# Fitting an antibody Fv to a bacterial pleckstrin homology domain

A surface that mixes aromatic and aliphatic side chains with charged ones poses a chemical problem: a binder must cover the nonpolar parts without leaving buried polar groups unpartnered. The site on this target, a bacterial pleckstrin homology domain-containing protein from Ruthenibacterium lactatiformans, spread such a mixture across helix, strands and loops.

Target sequence: MPYTEITGVEWRDVFDKGSRTWGTGTGKISSGTFTNDEFGAYRLYLHNRVRCAVVVRHGADETTVFNGETEEKTKEVYEELASRAKT

Starting Fv: VH: QVQLVQSGAEVKKPGSSVKVSCKASGGSSLLYSISWVRQAPGQGLEWMGGIILFFGETNYAQKFQGRVTITADESTSTAYMELSSLRSEDTAVYYCARNNPFLRQFGIKTHDDDDIWGQGTTVTVSS VL: QSALTQPASVSASPGQSITISCTGTSSYDIGKGLVSWYQQHPGKAPKLLIFDGRPLSSGVSHRFSGSKSGNTASLTISGLQAEDEADYYCSSYSDSFTEVFGTGTKVTVL

The predicted pose of the binder on its target:
Amino acid sequence: MPYTEITGVEWRDVFDKGSRTWGTGTGKISSGTFTNDEFGAYRLYLHNRVRCAVVVRHGADETTVFNGETEEKTKEVYEELASRAKT
Amino acid sequence: QVQLVQSGAEVKKPGSSVKVSCKASGGSSLLYSISWVRQAPGQGLEWMGGIILFFGETNYAQKFQGRVTITADESTSTAYMELSSLRSEDTAVYYCARNNPFLRQFGIKTHDDDDIWGQGTTVTVSS
Amino acid sequence: QSALTQPASVSASPGQSITISCTGTSSYDIGKGLVSWYQQHPGKAPKLLIFDGRPLSSGVSHRFSGSKSGNTASLTISGLQAEDEADYYCSSYSDSFTEVFGTGTKVTVL
């Protein structure tokens, strides 16, 4: 997998992960490759009980979406990544 | 500049437990993970486990599953590794290291990708 | 739990190039992992040299390079110098956020 630069960082109050096309999940965690109407295919790592997410755009066309174990931690990481991406 | 400072050397008896601390001085960030790696005298590096700070998940090498517990206290910027049921073969130097394996797993580059290692903690288990 | 396989030792004269191999096991395909290379001088903590084929910091000499093909990764040290005498370890991160180290290679500068 190429190691690519961040091109955008976005916050989502509620995220629709769509359907898993490849990967694994538990009752607590969803991860792998998903597809939804917004992105088509993308990479995902979420705590299922946390509704918010961070969207990271990187490289030419890559999208990765993740959250932390709480909304508070997710927001803290979002702010740090957004700050770094603008520099 | 961030440094990882570990607790001091320990001498333990077989069957007991040890808890090693790893404090990040100069700041902390949820973006990083803390890994624990040990090295027995004259031997190679052995990954024990790690914690992904913002995600709150720990991962352990199968060899140590059930004997190791890795935790973090975000308010003090300190991670801990506790190894129980000690044996003589657990005699080693124990390192903590800060890195960013979560973002790396997705092929995401950040400008601050360097890892940082603690000075090591010698644990001696003598019968 | 299997370690990644490295040669136990490699030696060469100053100015020469060496290559250190790192091979996965039947249960661990290094080609699917993120491979790192570490340098360790005696009594010191390891230092990350190469992450996924490239240096991570500006303090790592361009004489170090990494490559990966199939189930084998390689570290090349060109223009060998006395300070390169150390132990070298590969490691691989899996898709489950676990890591495995190689067996280690002692580099001797003749």

Every structure and every effect on binding described here was computed, not measured. Binder residues are marked HC (heavy chain) or LC (light chain), and unmarked residues belong to the target. Numbering is sequential along each chain and follows no antibody scheme. Each trial modified the current lead, initially the starting Fv, and was compared with it.

## 1. HC L53I and HC I108V

HC L53 in CDR-H2 grazed the target's K73, while HC I108 in CDR-H3 rested against I6, V56 and H58. The variant was predicted to bind more weakly and was dropped.

The binder shifted, and HC I53 found no stable partner. HC V108 touched I6 and R84 but left V56 and H58, suggesting that valine was too short for that patch, although either substitution could have been responsible.

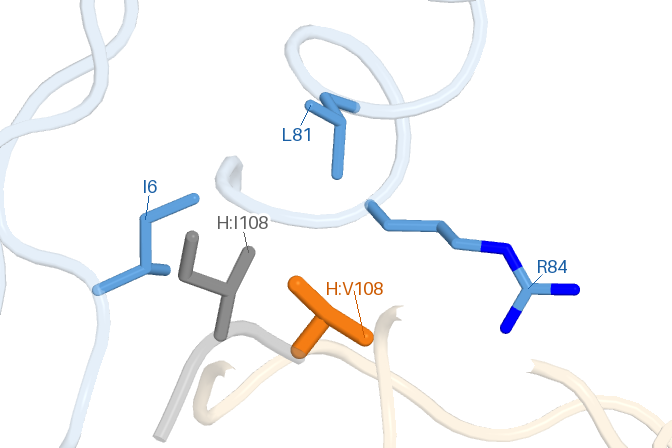
HC I108V near target I6, L81 and R84, with the old binder laid onto the new pose, the old side chain gray, the new one orange and target residues blue. The close-ups each come from a single predicted structure, whose polar contacts are dashed; the text goes by what most predictions agree on, which may be fewer bonds.

## 2. HC F55M and HC F106A

HC F55 in CDR-H2 lay against Y45 and H47, and HC F106 in CDR-H3 covered R43, Y45 and T64. The modelled interaction was essentially unchanged, so the current lead stayed.

HC M55 kept both partners and added a backbone hydrogen bond with H47, whereas HC A106 reached only T64. The pose moved, breaking the hydrogen bonds to T4. Gains and losses may have cancelled.

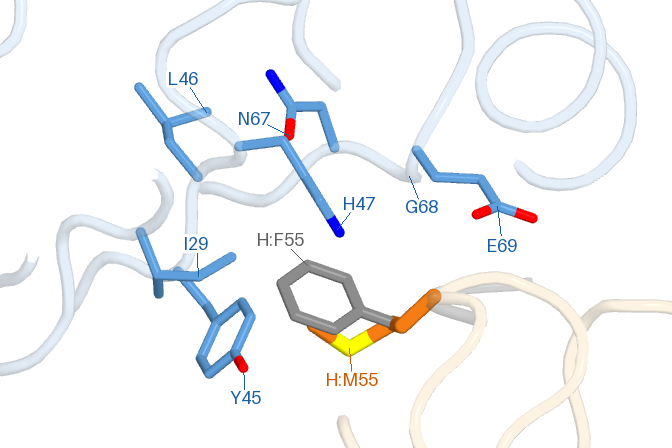
HC F55M with target Y45, H47 and nearby residues.

## 3. HC F55K and HC G107E

Charged residues replaced HC F55, which contacted Y45 and H47, and HC G107, whose backbone hydrogen-bonded to T4. The calculation disfavored the pair.

In a shifted pose, HC E107 kept a backbone bond to T4 and touched Y3, but HC K55 made no lasting contact. Lysine was probably a poor match for the aromatic patch, since burying a charge is costly.

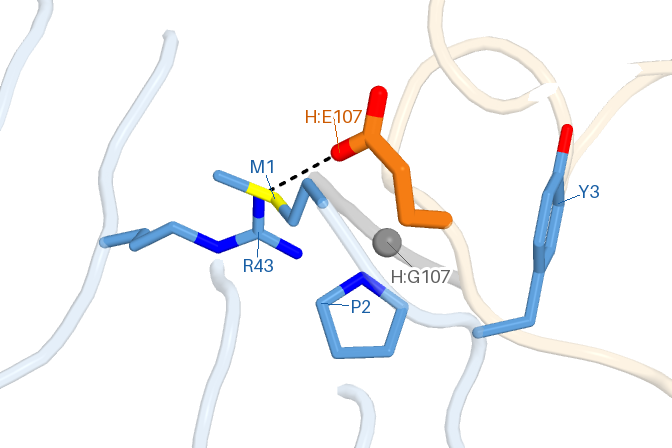
HC G107E with target M1, P2, Y3 and R43.

## 4. HC L53R, HC F102L and LC L56A

HC L53 brushed K73, HC F102 in CDR-H3 sat against Y45 and F66, and LC L56 in CDR-L2 had no consistent partner. This design was predicted to bind more tightly and became the current lead.

HC L102 bridged F66 and L81, HC R53 lightly touched E69 and K73, and LC A56 remained out of contact. Elsewhere, HC L103 gained Y3, while HC K109 lost its salt bridge to E5. Leucine may have fitted better between strand and helix, but its effect was not isolated.

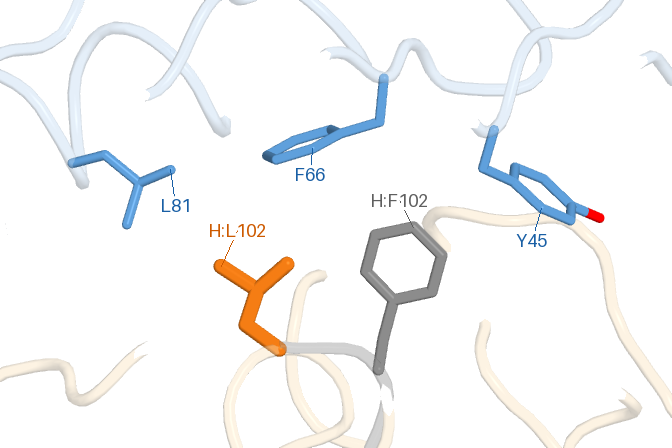
HC F102L with target Y45, F66 and L81.

## 5. HC F54Y and HC D112Y

HC F54 in CDR-H2 nestled among F66, N67, G68, K73, T74 and V77, while HC D112 in CDR-H3 just reached R84. The result was a poorer predicted binder.

HC Y112 leaned on R84. HC Y54 made a backbone hydrogen bond with E69 but retained packing only with F66 and V77, so the pocket may have lacked room for a hydroxyl.

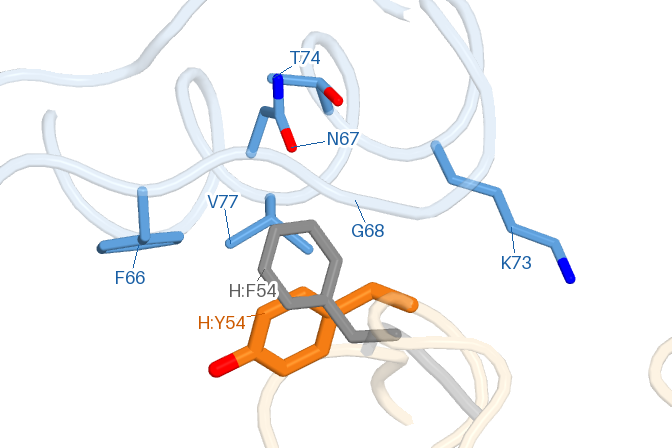
HC F54Y with target F66, N67, G68, K73, T74 and V77.

## 6. HC L102I and LC D95W

HC L102 touched F66 and L81, whereas LC D95 in CDR-L3 had no regular contact. With both replaced, the modelled interaction got much weaker.

LC W95 reached R43, but HC F106 lost that residue, and HC I102 no longer met L81. Moving the side-chain branch nearer the backbone plausibly spoiled the fit, and the tryptophan may have competed for R43.

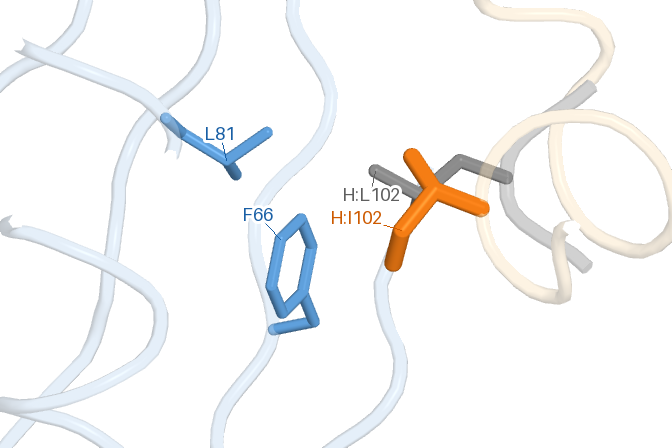
HC L102I with target F66 and L81.

## 7. HC L30I and HC L102W

HC L30 in CDR-H1 lay along the helix at K73 and E76, and HC L102 spanned F66 and L81. The variant was inferior by the score.

HC I30 added V77, but HC W102 held only F66, and HC L103 lost Y3. A larger side chain again missed L81, as the original phenylalanine had, suggesting that shape mattered more than bulk.

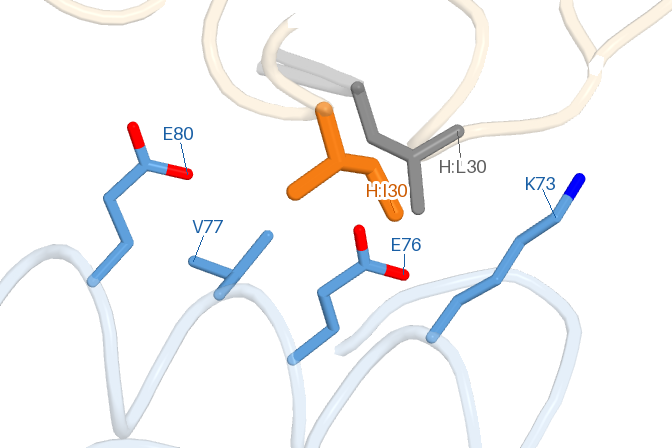
HC L30I with target K73, E76, V77 and E80.

## 8. HC F106T and HC I108W

HC F106 contacted R43 and T64, and HC I108 sat among I6, V56, H58 and T64. The calculation strongly disfavored these substitutions.

HC T106 gave up R43, HC W108 gave up T64, and HC L102 separated from L81. Because alanine at HC 106 had been tolerated in trial 2, crowding by tryptophan seemed the likelier cause, though the backgrounds differed.

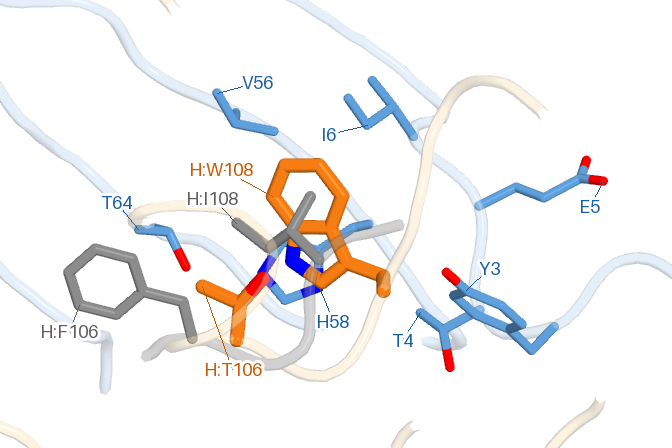
HC I108W and HC F106T with target residues including I6, V56, H58 and T64.

## 9. HC T110L and LC R54M

HC T110 in CDR-H3 skimmed I6 and L81, and LC R54 in CDR-L2 rested on Y3. The modelled interaction got stronger, and both substitutions were carried forward.

HC L110 made only glancing contact with I6, L81 and R84, while LC M54 covered P2 as well as Y3. Less polar side chains probably suited these largely nonpolar neighbors, but the two contributions could not be separated.

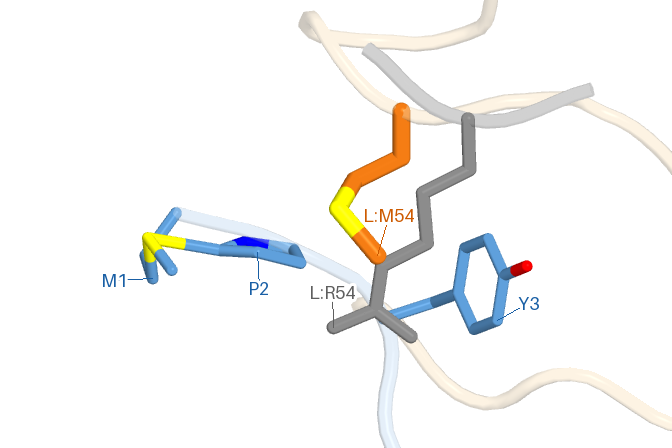
LC R54M with target M1, P2 and Y3.

## 10. HC S29D, HC L30A and LC P55R

HC S29 hydrogen-bonded to E80, HC L30 covered K73, E76 and V77, and LC P55 made a backbone hydrogen bond to Y3. The variant was predicted to bind far more weakly.

All three positions lost contact: HC D29 had no stable partner, HC A30 kept only E76, and LC R55 merely grazed Y3. Aspartate could not donate a hydrogen bond as serine's hydroxyl could, and E80 may also have repelled it.

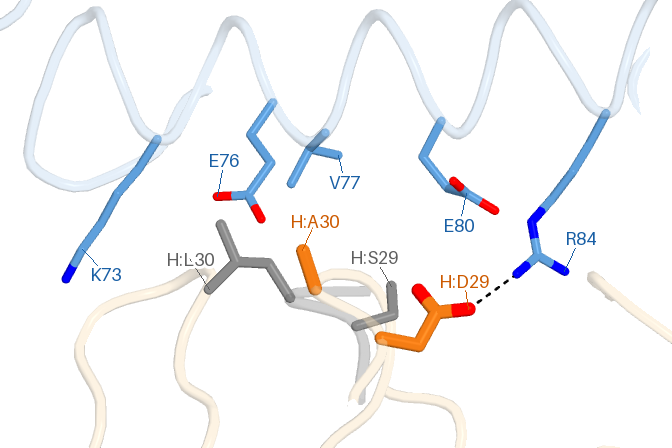
HC L30A and HC S29D with target K73, E76, V77, E80 and R84.

## 11. HC Y32F and HC F54W

In the current lead, HC Y32 in CDR-H1 only brushed R84. HC F54 contacted F66, N67, G68, K73 and V77, and its backbone bonded to that of E69. The new design was a much poorer predicted binder.

HC F32 settled against R84, and HC W54 kept every partner except K73, while HC L31 lost V77. These modest changes did not explain so large a penalty, although the indole may have strained the pocket.

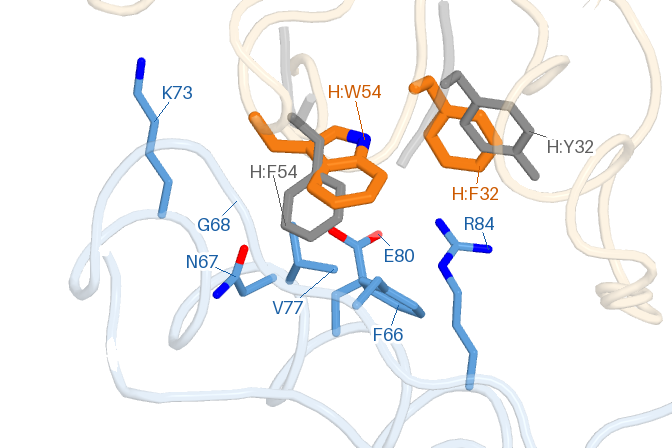
HC F54W and HC Y32F with target residues including F66, K73, V77 and R84.

## 12. HC L31V and HC F55Y

HC L31 in CDR-H1 touched V77, E80 and L81. HC F55 lay on Y45 and made a backbone hydrogen bond to H47. The calculation favored this variant, which became the current lead.

HC V31 kept V77 and E80. HC Y55 preserved the earlier interactions and also packed against H47. Fuller coverage of the aromatic patch may have helped, though the smaller valine could have contributed too.

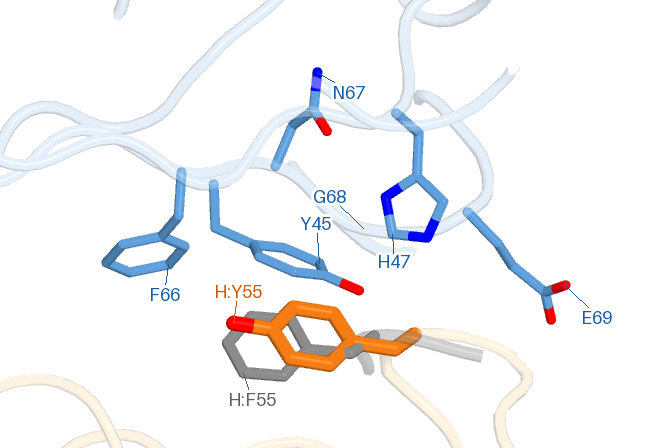
HC F55Y with target Y45, H47 and F66 through E69.

## 13. HC L30I, HC L102V and LC D52G

HC L30 contacted K73, E76 and V77, HC L102 met F66 and L81, and LC D52 in CDR-L2 touched P2. By the score, the combination was far inferior.

LC G52 formed a backbone hydrogen bond with Y3, but HC I30 lost V77, HC V102 lost L81, and HC I108 left V56 and T64. The lost nonpolar packing probably outweighed the new bond.

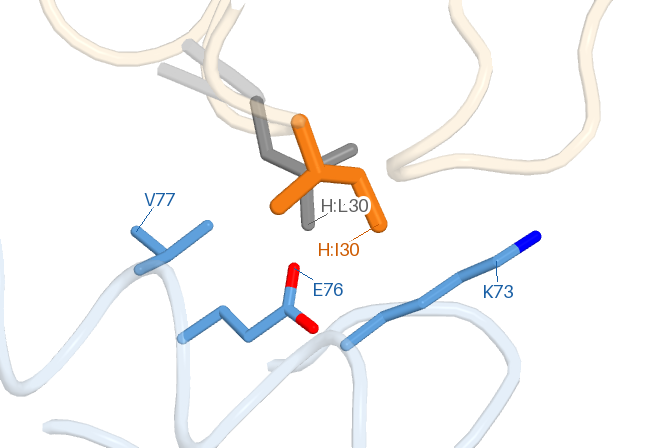
HC L30I with target K73, E76 and V77.

## 14. HC G107V and LC D52Y

HC G107 paired its backbone with that of T4, and LC D52 rested on P2. Predicted binding stayed about level, and neither substitution was kept.

HC V107 preserved the pairing, bonded further to T4 and touched Y3. LC Y52 only skimmed M1, and HC V31 lost E80, perhaps offsetting those gains.

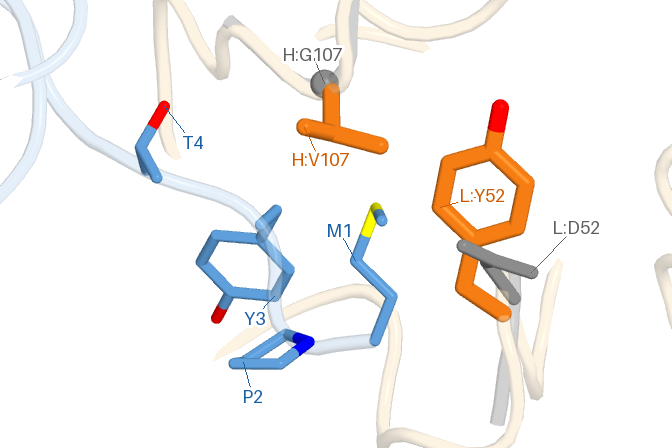
HC G107V and LC D52Y with target M1, P2, Y3 and T4.

## 15. HC Y32F and HC G56R

HC Y32 now hydrogen-bonded to R84, and HC G56 in CDR-H2 lay just within reach of E69. The modelled interaction became much weaker.

HC F32 still touched R84 but lacked the hydroxyl for that bond. HC R56 formed a salt bridge with E69, yet sat near the positive K73, and HC F54 lost its backbone bond to E69. The ion pair probably failed to repay the repulsion and lost hydrogen bonds.

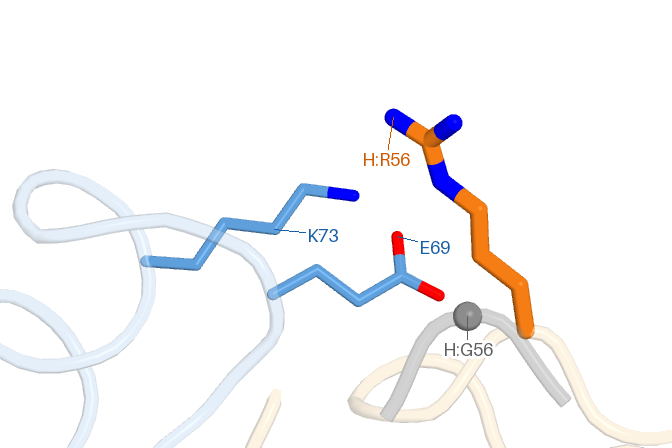
HC G56R with target E69 and K73.

## 16. HC Y55S and HC G56N

HC Y55 covered Y45 and H47, with a backbone bond to the latter, while HC G56 grazed E69. This pair was predicted to bind far more weakly.

HC S55 kept only the backbone bond. HC N56 pressed against E69, and HC F54 lost N67, K73 and T74. Removing the ring probably cost packing, and replacing glycine may have distorted the loop.

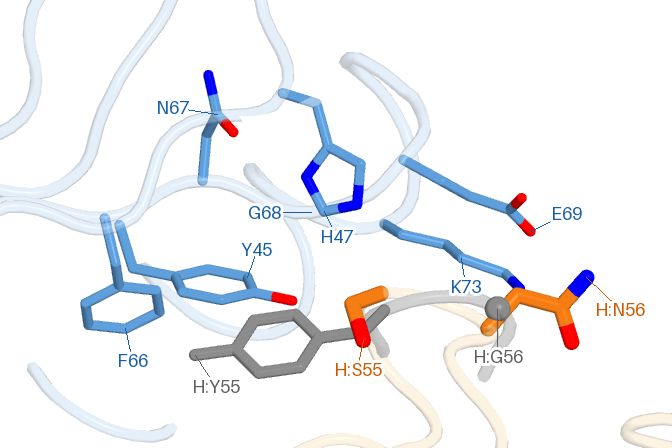
HC Y55S and HC G56N with target residues including Y45, H47, E69 and K73.

## The final design and what the target wants

The best design came from trial 12 and was a far better predicted binder than the starting Fv. It carried HC L31V, HC L53R, HC F55Y, HC F102L, HC T110L, LC R54M and LC L56A.

Final Fv: VH: QVQLVQSGAEVKKPGSSVKVSCKASGGSSLVYSISWVRQAPGQGLEWMGGIIRFYGETNYAQKFQGRVTITADESTSTAYMELSSLRSEDTAVYYCARNNPLLRQFGIKLHDDDDIWGQGTTVTVSS VL: QSALTQPASVSASPGQSITISCTGTSSYDIGKGLVSWYQQHPGKAPKLLIFDGMPASSGVSHRFSGSKSGNTASLTISGLQAEDEADYYCSSYSDSFTEVFGTGTKVTVL

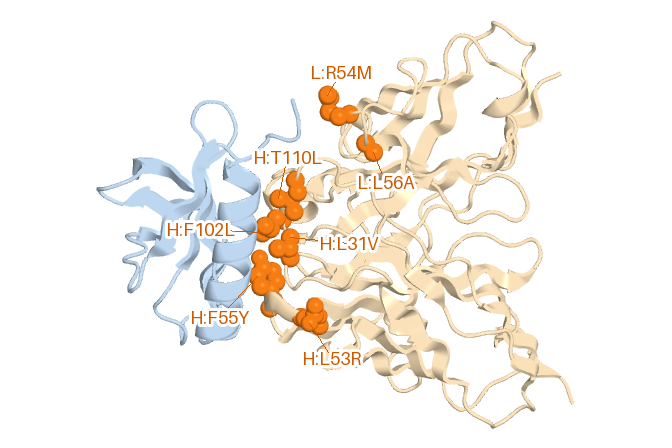
The final complex, with the target pale blue, the binder pale orange and side chains that differ from the start as orange spheres.

Because substitutions always came in groups, the preferences at single positions were inferences. The predictions favored closely fitted nonpolar side chains at the center: phenylalanine at HC 54 between F66 and the helix, leucine at HC 102 across F66 and L81, and isoleucine at HC 108 against I6, V56, H58 and T64. At HC 55 they favored a large uncharged residue over Y45 and H47, with tyrosine in the best design and methionine apparently tolerated.

Along the helix, the favored design used aliphatic residues at HC 30 and HC 31, with the hydroxyl-bearing HC S29 and HC Y32 bonding to E80 and R84. At the target's N terminus, the backbones of HC G107 and HC K109 paired with T4, while LC M54 covered M1 and P2.

The calculation disfavored designs that enlarged HC 54, replaced leucine at HC 102, resized HC 108, put lysine or serine at HC 55, or replaced glycine at HC 56. It also disfavored those with aspartate at HC 29, alanine or isoleucine at HC 30, or phenylalanine at HC 32. New contacts at the rim generally did not compensate for disturbed packing at the center.